User: What is the target, and where does the binder sit?

Reply: It is a DinB-like domain-containing protein from Dehalogenimonas, possibly just one domain of it. The site is a largely helical surface mixing leucines with polar and charged side chains.

User: Here is the target sequence: MNSLKKKLLLDSFVAAPDQLESALKSIDLKIVDWKPGQGEWSVRQVVFHVVDGEANYYLRIRKAIAEPGGTVIAYDQNKWTDHFDYPGRSIEEGLRLFRLLRTSTYQLMAQLPDSAWANTVQHSERGTLTLENLLNGTESHVLEHLRQIQDNVTRFANR

And the starting minibinder, 87 residues long: MYKLEFVRVQPAFGLKADGRLIYAAVFIAEDDDGDETVLYFYFTNDGELIGYKLGDTYYRGDDDLSDFPDEVKNNPDFREAASFVIR

Backbone model:
Amino acid sequence: MNSLKKKLLLDSFVAAPDQLESALKSIDLKIVDWKPGQGEWSVRQVVFHVVDGEANYYLRIRKAIAEPGGTVIAYDQNKWTDHFDYPGRSIEEGLRLFRLLRTSTYQLMAQLPDSAWANTVQHSERGTLTLENLLNGTESHVLEHLRQIQDNVTRFANR
Amino acid sequence: MYKLEFVRVQPAFGLKADGRLIYAAVFIAEDDDGDETVLYFYFTNDGELIGYKLGDTYYRGDDDLSDFPDEVKNNPDFREAASFVIR
């Protein structure tokens, strides 16, 4: 992987816990559980979707590093969101978990030889994914949900 | 002349285009001397290219940028990533 590309992605990866905390810092409890429309998630639901997604990527990234060619499993994000009742869960606790998962994974990735970035896993729904694909995927996912949180806040203000 | 390496499509925070969602296609641009910088192409969720940033300099695309450069538009990794955000 190109050195500047690796730096860009890894810097973004390790910065995400601070970005998520900053996005949530000013959010009133009235906004956190407000749903913008039918079938849309509240801020709390988005946060715990991000946390649970990070836990899944934690394992996939470790599989790609240590067991290249191994299988990683899809999960149904909607079933997880529907089944797990997030209103009783602490956002602060979720942020701490997200930070620990991401920081631990960052420390592994920051030490990898360049050849490791071509390591692959077999995803049950997406086929062959490289470690680079996994890093890109988790970053795109978190950034999109940060935008979704900001959009919910704006839509609440304009309701 | 730049050689481009696709990095990702990401949301573009802080940019506005008539209430539309804005995304950035991110590339590593290498010049003929081997010097590298980051190149961003900003586009709407309906696929309109609205500007780009090369290093620290932002360019709006009204007169000189009616569509993505062919090297970007035809990049298979960009096309795949963009397909998830363009409606």

How is each step judged?

Reply: Against the template, meaning the best design so far. All structures and binding outcomes here come from a prediction model, not from measurement.

User: What happens with isoleucine in place of Glu5 and arginine in place of Val7?

Reply: The design ranks far worse, with no reliable pose. In the template's first strand, Glu5 forms a salt bridge with target Lys5, and Val7 rests against target Lys5 and Leu9. Removing an acid while adding positive charge near that lysine is probably unfavorable.

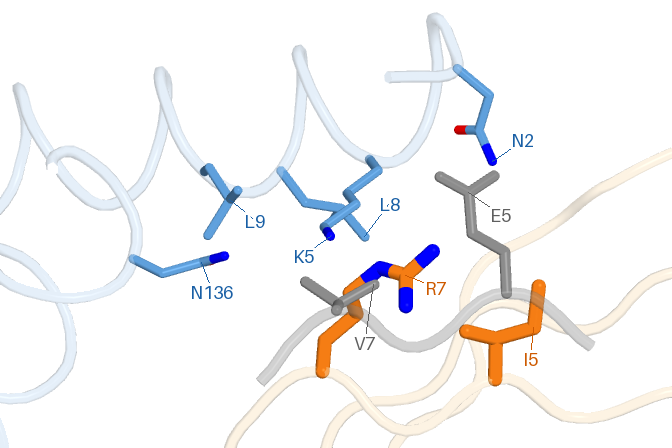
Arginine in place of Val7 and isoleucine in place of Glu5 near target Lys5 and Leu9, with old side chains gray, new ones orange and target residues blue. Here and below, any dashes link polar atoms that lie close in one sampled model; the text follows the consensus of the predictions, so the two can differ.

User: Histidine in place of Val7, asparagine in place of Arg8 and phenylalanine in place of Ala12?

Reply: Predicted binding is essentially unchanged, so the template stays. Binder position 8 loses its hydrogen bond to target Ser12, but the pose shifts and both His7 and Asn8 hydrogen-bond to target Glu139, perhaps compensating. Phe12 only grazes target Gln19.

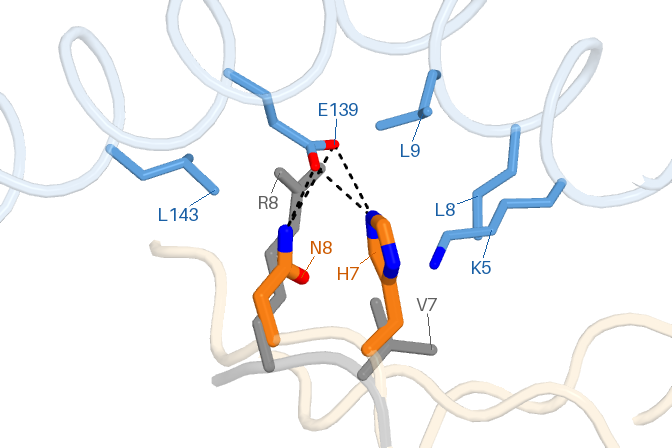
Histidine in place of Val7 and asparagine in place of Arg8 near target Leu9 and Glu139, with the old binder overlaid on the new pose.

User: Glutamate in place of Gln10 and arginine in place of Ala81?

Reply: Predicted binding is greatly improved, and this becomes the template. The mutated residues' contacts don't explain it: position 10 still just brushes target Leu143, and position 81 makes no lasting contact. The benefit may be indirect, since binder Ile86 gains packing against target His123 and Leu129 and a backbone hydrogen bond to target Tyr57.

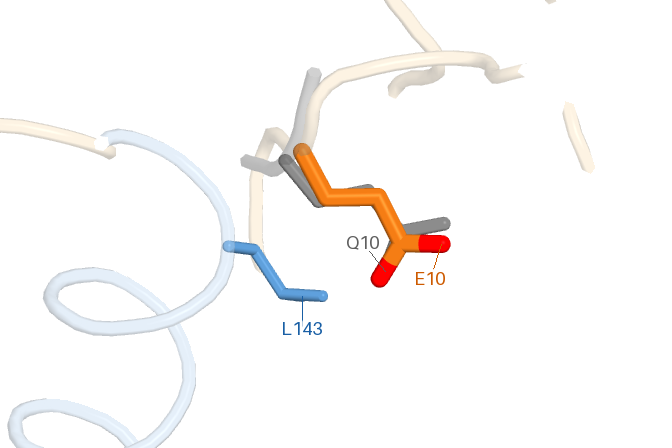
Glutamate in place of Gln10, beside target Leu143.

User: Tryptophan in place of Arg8, glutamate in place of Pro11 and tryptophan in place of Ile22?

Reply: This ranks far worse, and no dependable pose emerges. In the template, Arg8 hydrogen-bonds to target Ser12, Pro11 lies against target Leu143, Glu144 and Arg147, and Ile22's backbone bonds to that arginine. Added bulk, or an acid near target Glu144, could be responsible.

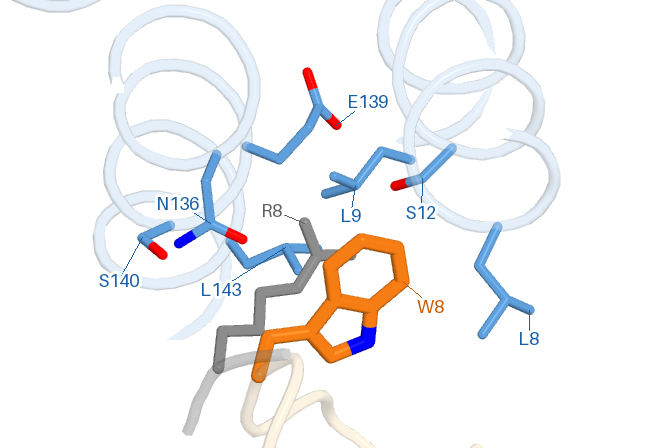
Tryptophan in place of Arg8, near target Leu9, Ser12 and Glu139.

User: What about glutamate in place of Asp70?

Reply: Predicted affinity stays about level, and the mutation is not kept. This position in the binder's first helix retains its charge and has no stable target contact either way.

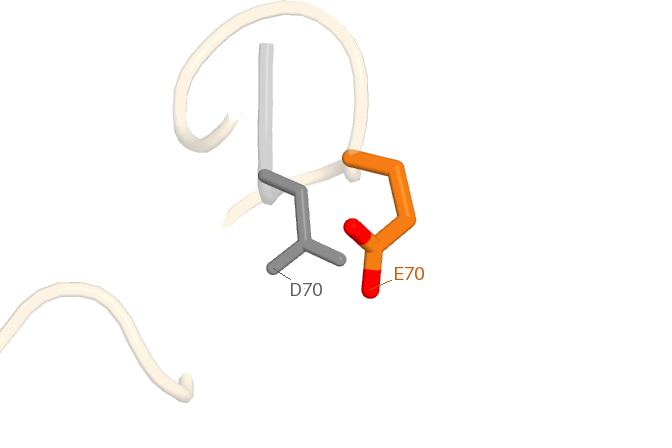
Glutamate in place of Asp70, with no target residue close enough to draw.

User: Tryptophan in place of Phe13, phenylalanine in place of Tyr23 and glutamate in place of Arg87?

Reply: Predicted affinity decreases sharply. Phe13 lies against target Leu146, Arg147 and Gln150, whereas tryptophan keeps only the leucine. Glu87 gains a hydrogen bond to target Gln77 but forfeits arginine's salt bridge with target Glu125. Either loss may matter, while binder position 23 stays marginal.

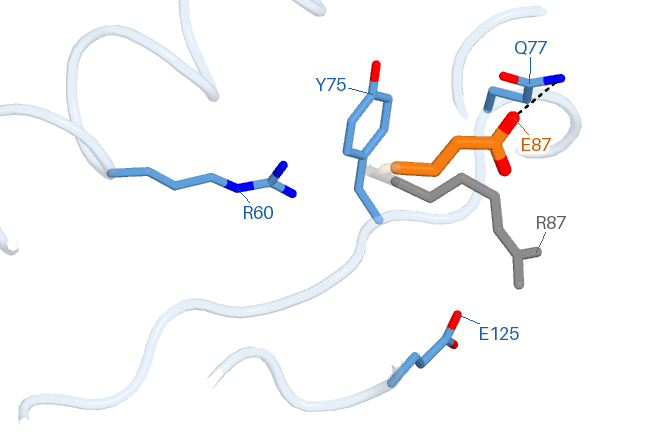
Glutamate in place of Arg87, near target Arg60, Gln77 and Glu125.

User: Leucine in place of Arg20 and isoleucine in place of Gly61?

Reply: The pair ranks worse. Neither loop position holds on to the target before or after, so the cause is unclear. The pose shifts, however, and binder Val7 loses its backbone hydrogen bond to target Asn136.

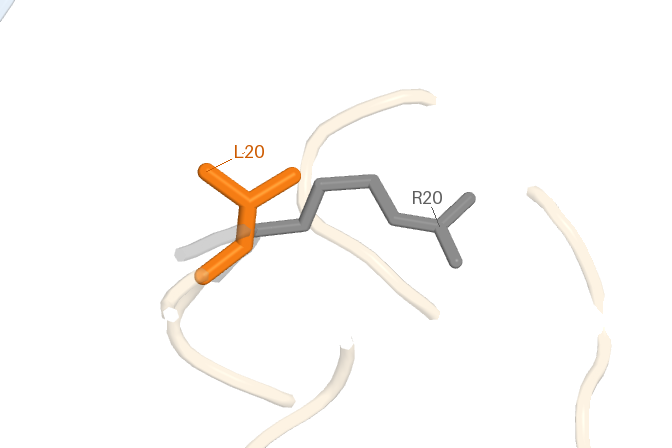
Leucine in place of Arg20, with the old binder overlaid on the new pose and no target residue nearby.

User: Proline in place of Phe13, with leucine in place of Arg20?

Reply: Predicted binding is reduced. Proline loses the aromatic ring's packing, and Leu20 adds no contact. The backbones of binder Ala12 and Ile22 also stop hydrogen-bonding to target Arg147, suggesting a loosened loop.

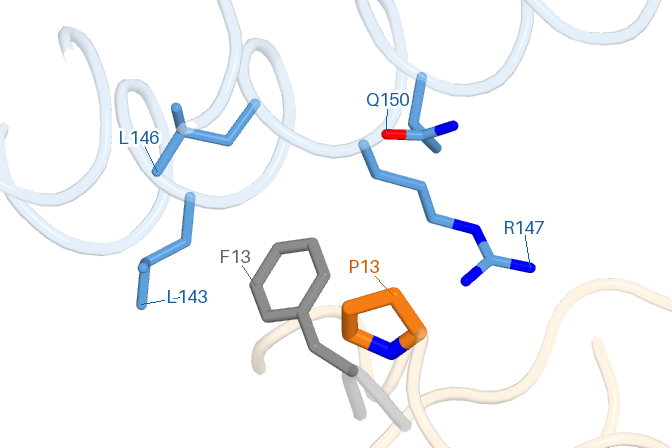
Proline in place of Phe13, near target Leu146, Arg147 and Gln150.

User: Leucine in place of Val7 and tyrosine in place of Ser83?

Reply: There is a large decrease in predicted affinity. Leu7 still meets target Lys5 and Leu8 but loses the backbone bond to target Asn136. Tyr83 settles against target Arg147 in a shifted pose, while binder Ala12 and Phe13 let go of it. Either larger side chain might force the rearrangement.

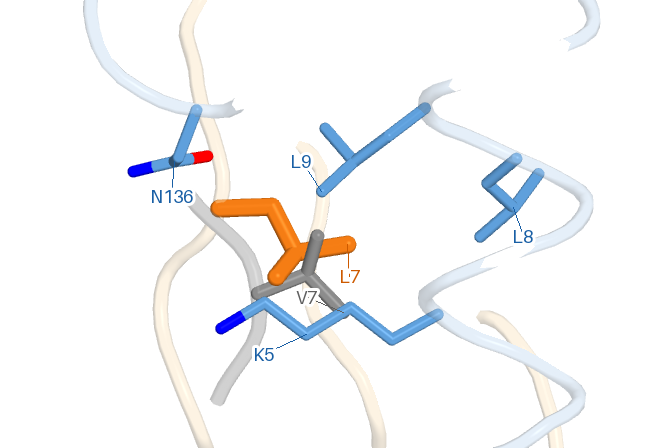
Leucine in place of Val7, near target Lys5, Leu8 and Asn136.

User: Valine in place of Arg8, proline in place of Phe13 and phenylalanine in place of Leu54?

Reply: This ranks better, and all three mutations enter the template. Val8 trades the hydrogen bond to target Ser12 for packing against target Leu9 and Glu139. The pose shifts, and binder Glu10 takes over that serine. Neither Pro13 nor Phe54 makes lasting contact. Valine plausibly suits both a strand and a leucine neighbor, but its effect is not isolated.

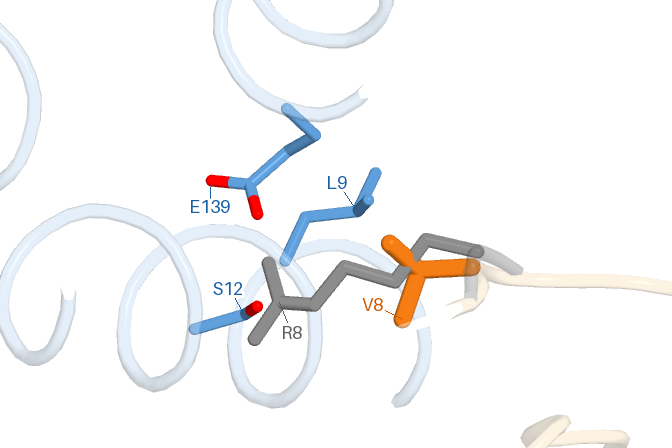
Valine in place of Arg8 near target Leu9, Ser12 and Glu139, with the old binder overlaid on the new pose.

User: And methionine in place of Val7?

Reply: Predicted binding is greatly reduced, and the binder cannot be placed with confidence. Valine nestles among target Lys5, Leu8 and Leu9, where a long, flexible chain may fit poorly. Size alone is no full explanation, since histidine is tolerated with other mutations in another pose.

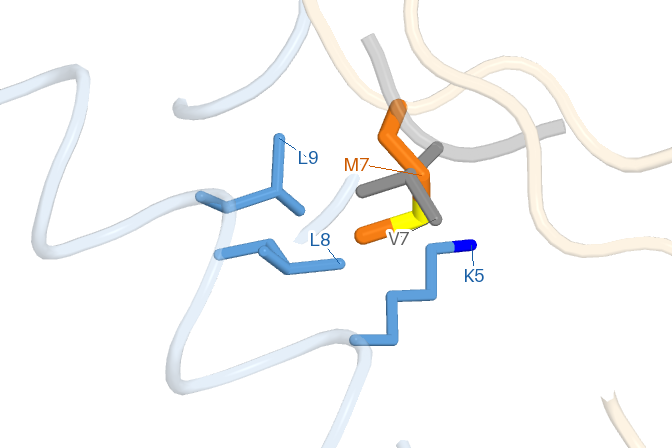
Methionine in place of Val7, near target Lys5, Leu8 and Leu9.

User: Histidine in place of Phe6?

Reply: It ranks worse. Both residues only skim target Lys5, so direct contacts don't explain it. Elsewhere, binder Pro11 loses its packing with target Leu143, and binder Phe84 with target Arg147.

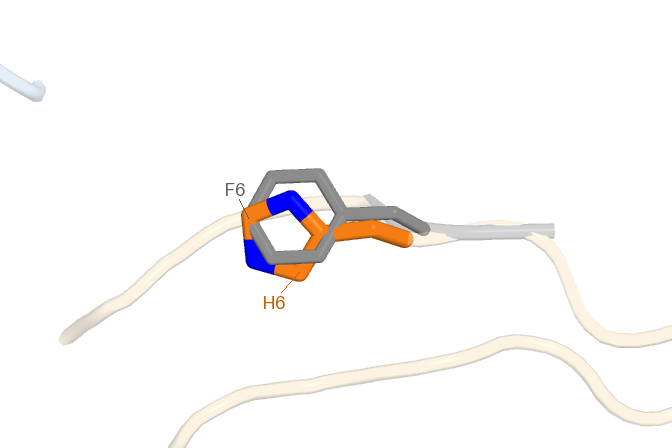
Histidine in place of Phe6, with no target residue close enough to draw.

User: Tyrosine in place of Val38, phenylalanine in place of Tyr40 and leucine in place of Arg81?

Reply: Predicted affinity decreases steeply, leaving no trustworthy pose. In the template, Val38 sits against target Leu4 and Leu8, Tyr40 brushes the latter, and Arg81 now leans on target Asn136. Tyrosine may crowd the leucines, though any of the mutations could contribute.

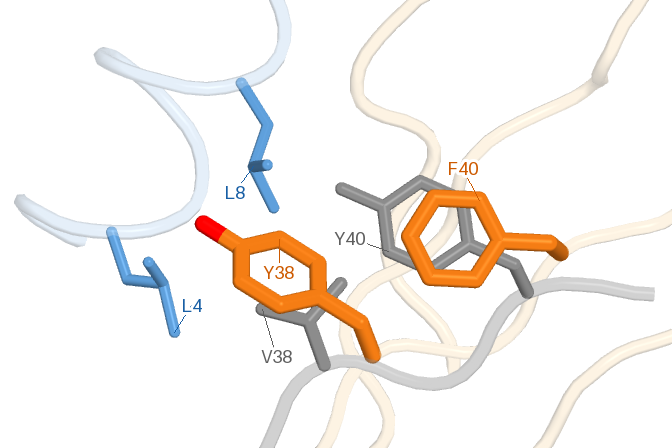
Tyrosine in place of Val38 and phenylalanine in place of Tyr40 near target Leu4 and Leu8, with the variant overlaid on the template's pose.

User: Isoleucine in place of Val9?

Reply: Predicted affinity increases, making this the template. Both side chains touch target Leu143, but binder Val85 now joins them there, and binder Phe84 moves from target Arg147 to Ser140 and Glu144. The extra carbon may adjust how the binder's second helix sits.

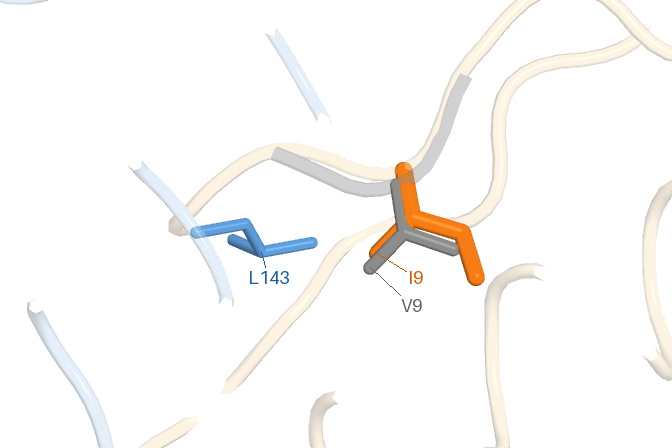
Isoleucine in place of Val9, beside target Leu143.

User: Lysine in place of Glu10, phenylalanine in place of Leu21 and glutamate in place of Tyr23?

Reply: Predicted binding is reduced. Glu23 gains a salt bridge with target Arg147, and Phe21 keeps the contact with target Gln150. But Lys10 loses the hydrogen bond to target Ser12, and the new packing by binder Phe84 and Val85 disappears, apparently outweighing the gain.

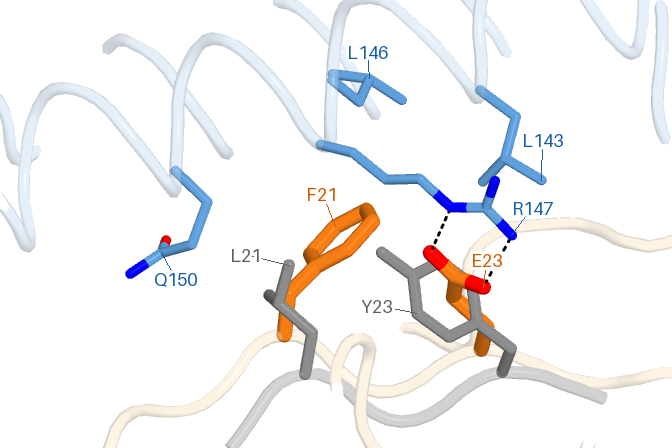
Glutamate in place of Tyr23 and phenylalanine in place of Leu21, near target Leu143, Arg147 and Gln150.

User: Which design ranks best overall?

Reply: The one carrying Val8, Ile9, Glu10, Pro13, Phe54 and Arg81. It ranks far better than the start and has a confidently predicted interface: MYKLEFVVIEPAPGLKADGRLIYAAVFIAEDDDGDETVLYFYFTNDGELIGYKFGDTYYRGDDDLSDFPDEVKNNPDFRERASFVIR

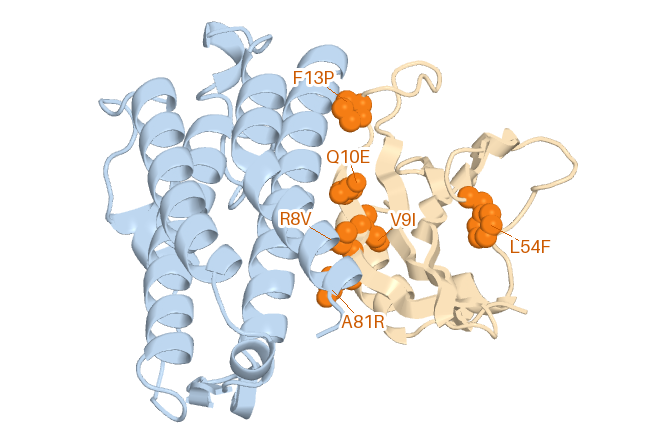
The whole final complex, with the target pale blue, the binder pale orange and side chains that differ from the start as orange spheres.

User: What does this target want from a binder?

Reply: The predictions favor branched, nonpolar side chains along the binder's first strand: Val7 and Val8 around target Leu9, and Ile9 on target Leu143. Binder Ile28 and Val38 cover target Leu4 and Leu8, while binder Pro11, Tyr23 and Val85 also gather at target Leu143, with the aromatic Phe84 alongside.

Polar partners complete the modelled interface: binder Glu5 with target Lys5, Glu10 with target Ser12, Glu36 with target Asn2, and Arg87 with target Asp151.

The predictions most clearly disfavor methionine at binder position 7 and histidine at 6. Arginine or leucine at 7, large aromatics at 8 or 38, and charge reversals at 10 or 87 also look risky, though they appear only alongside other mutations. Proline at 13 features in both a loss and a gain, so its value appears to depend on context.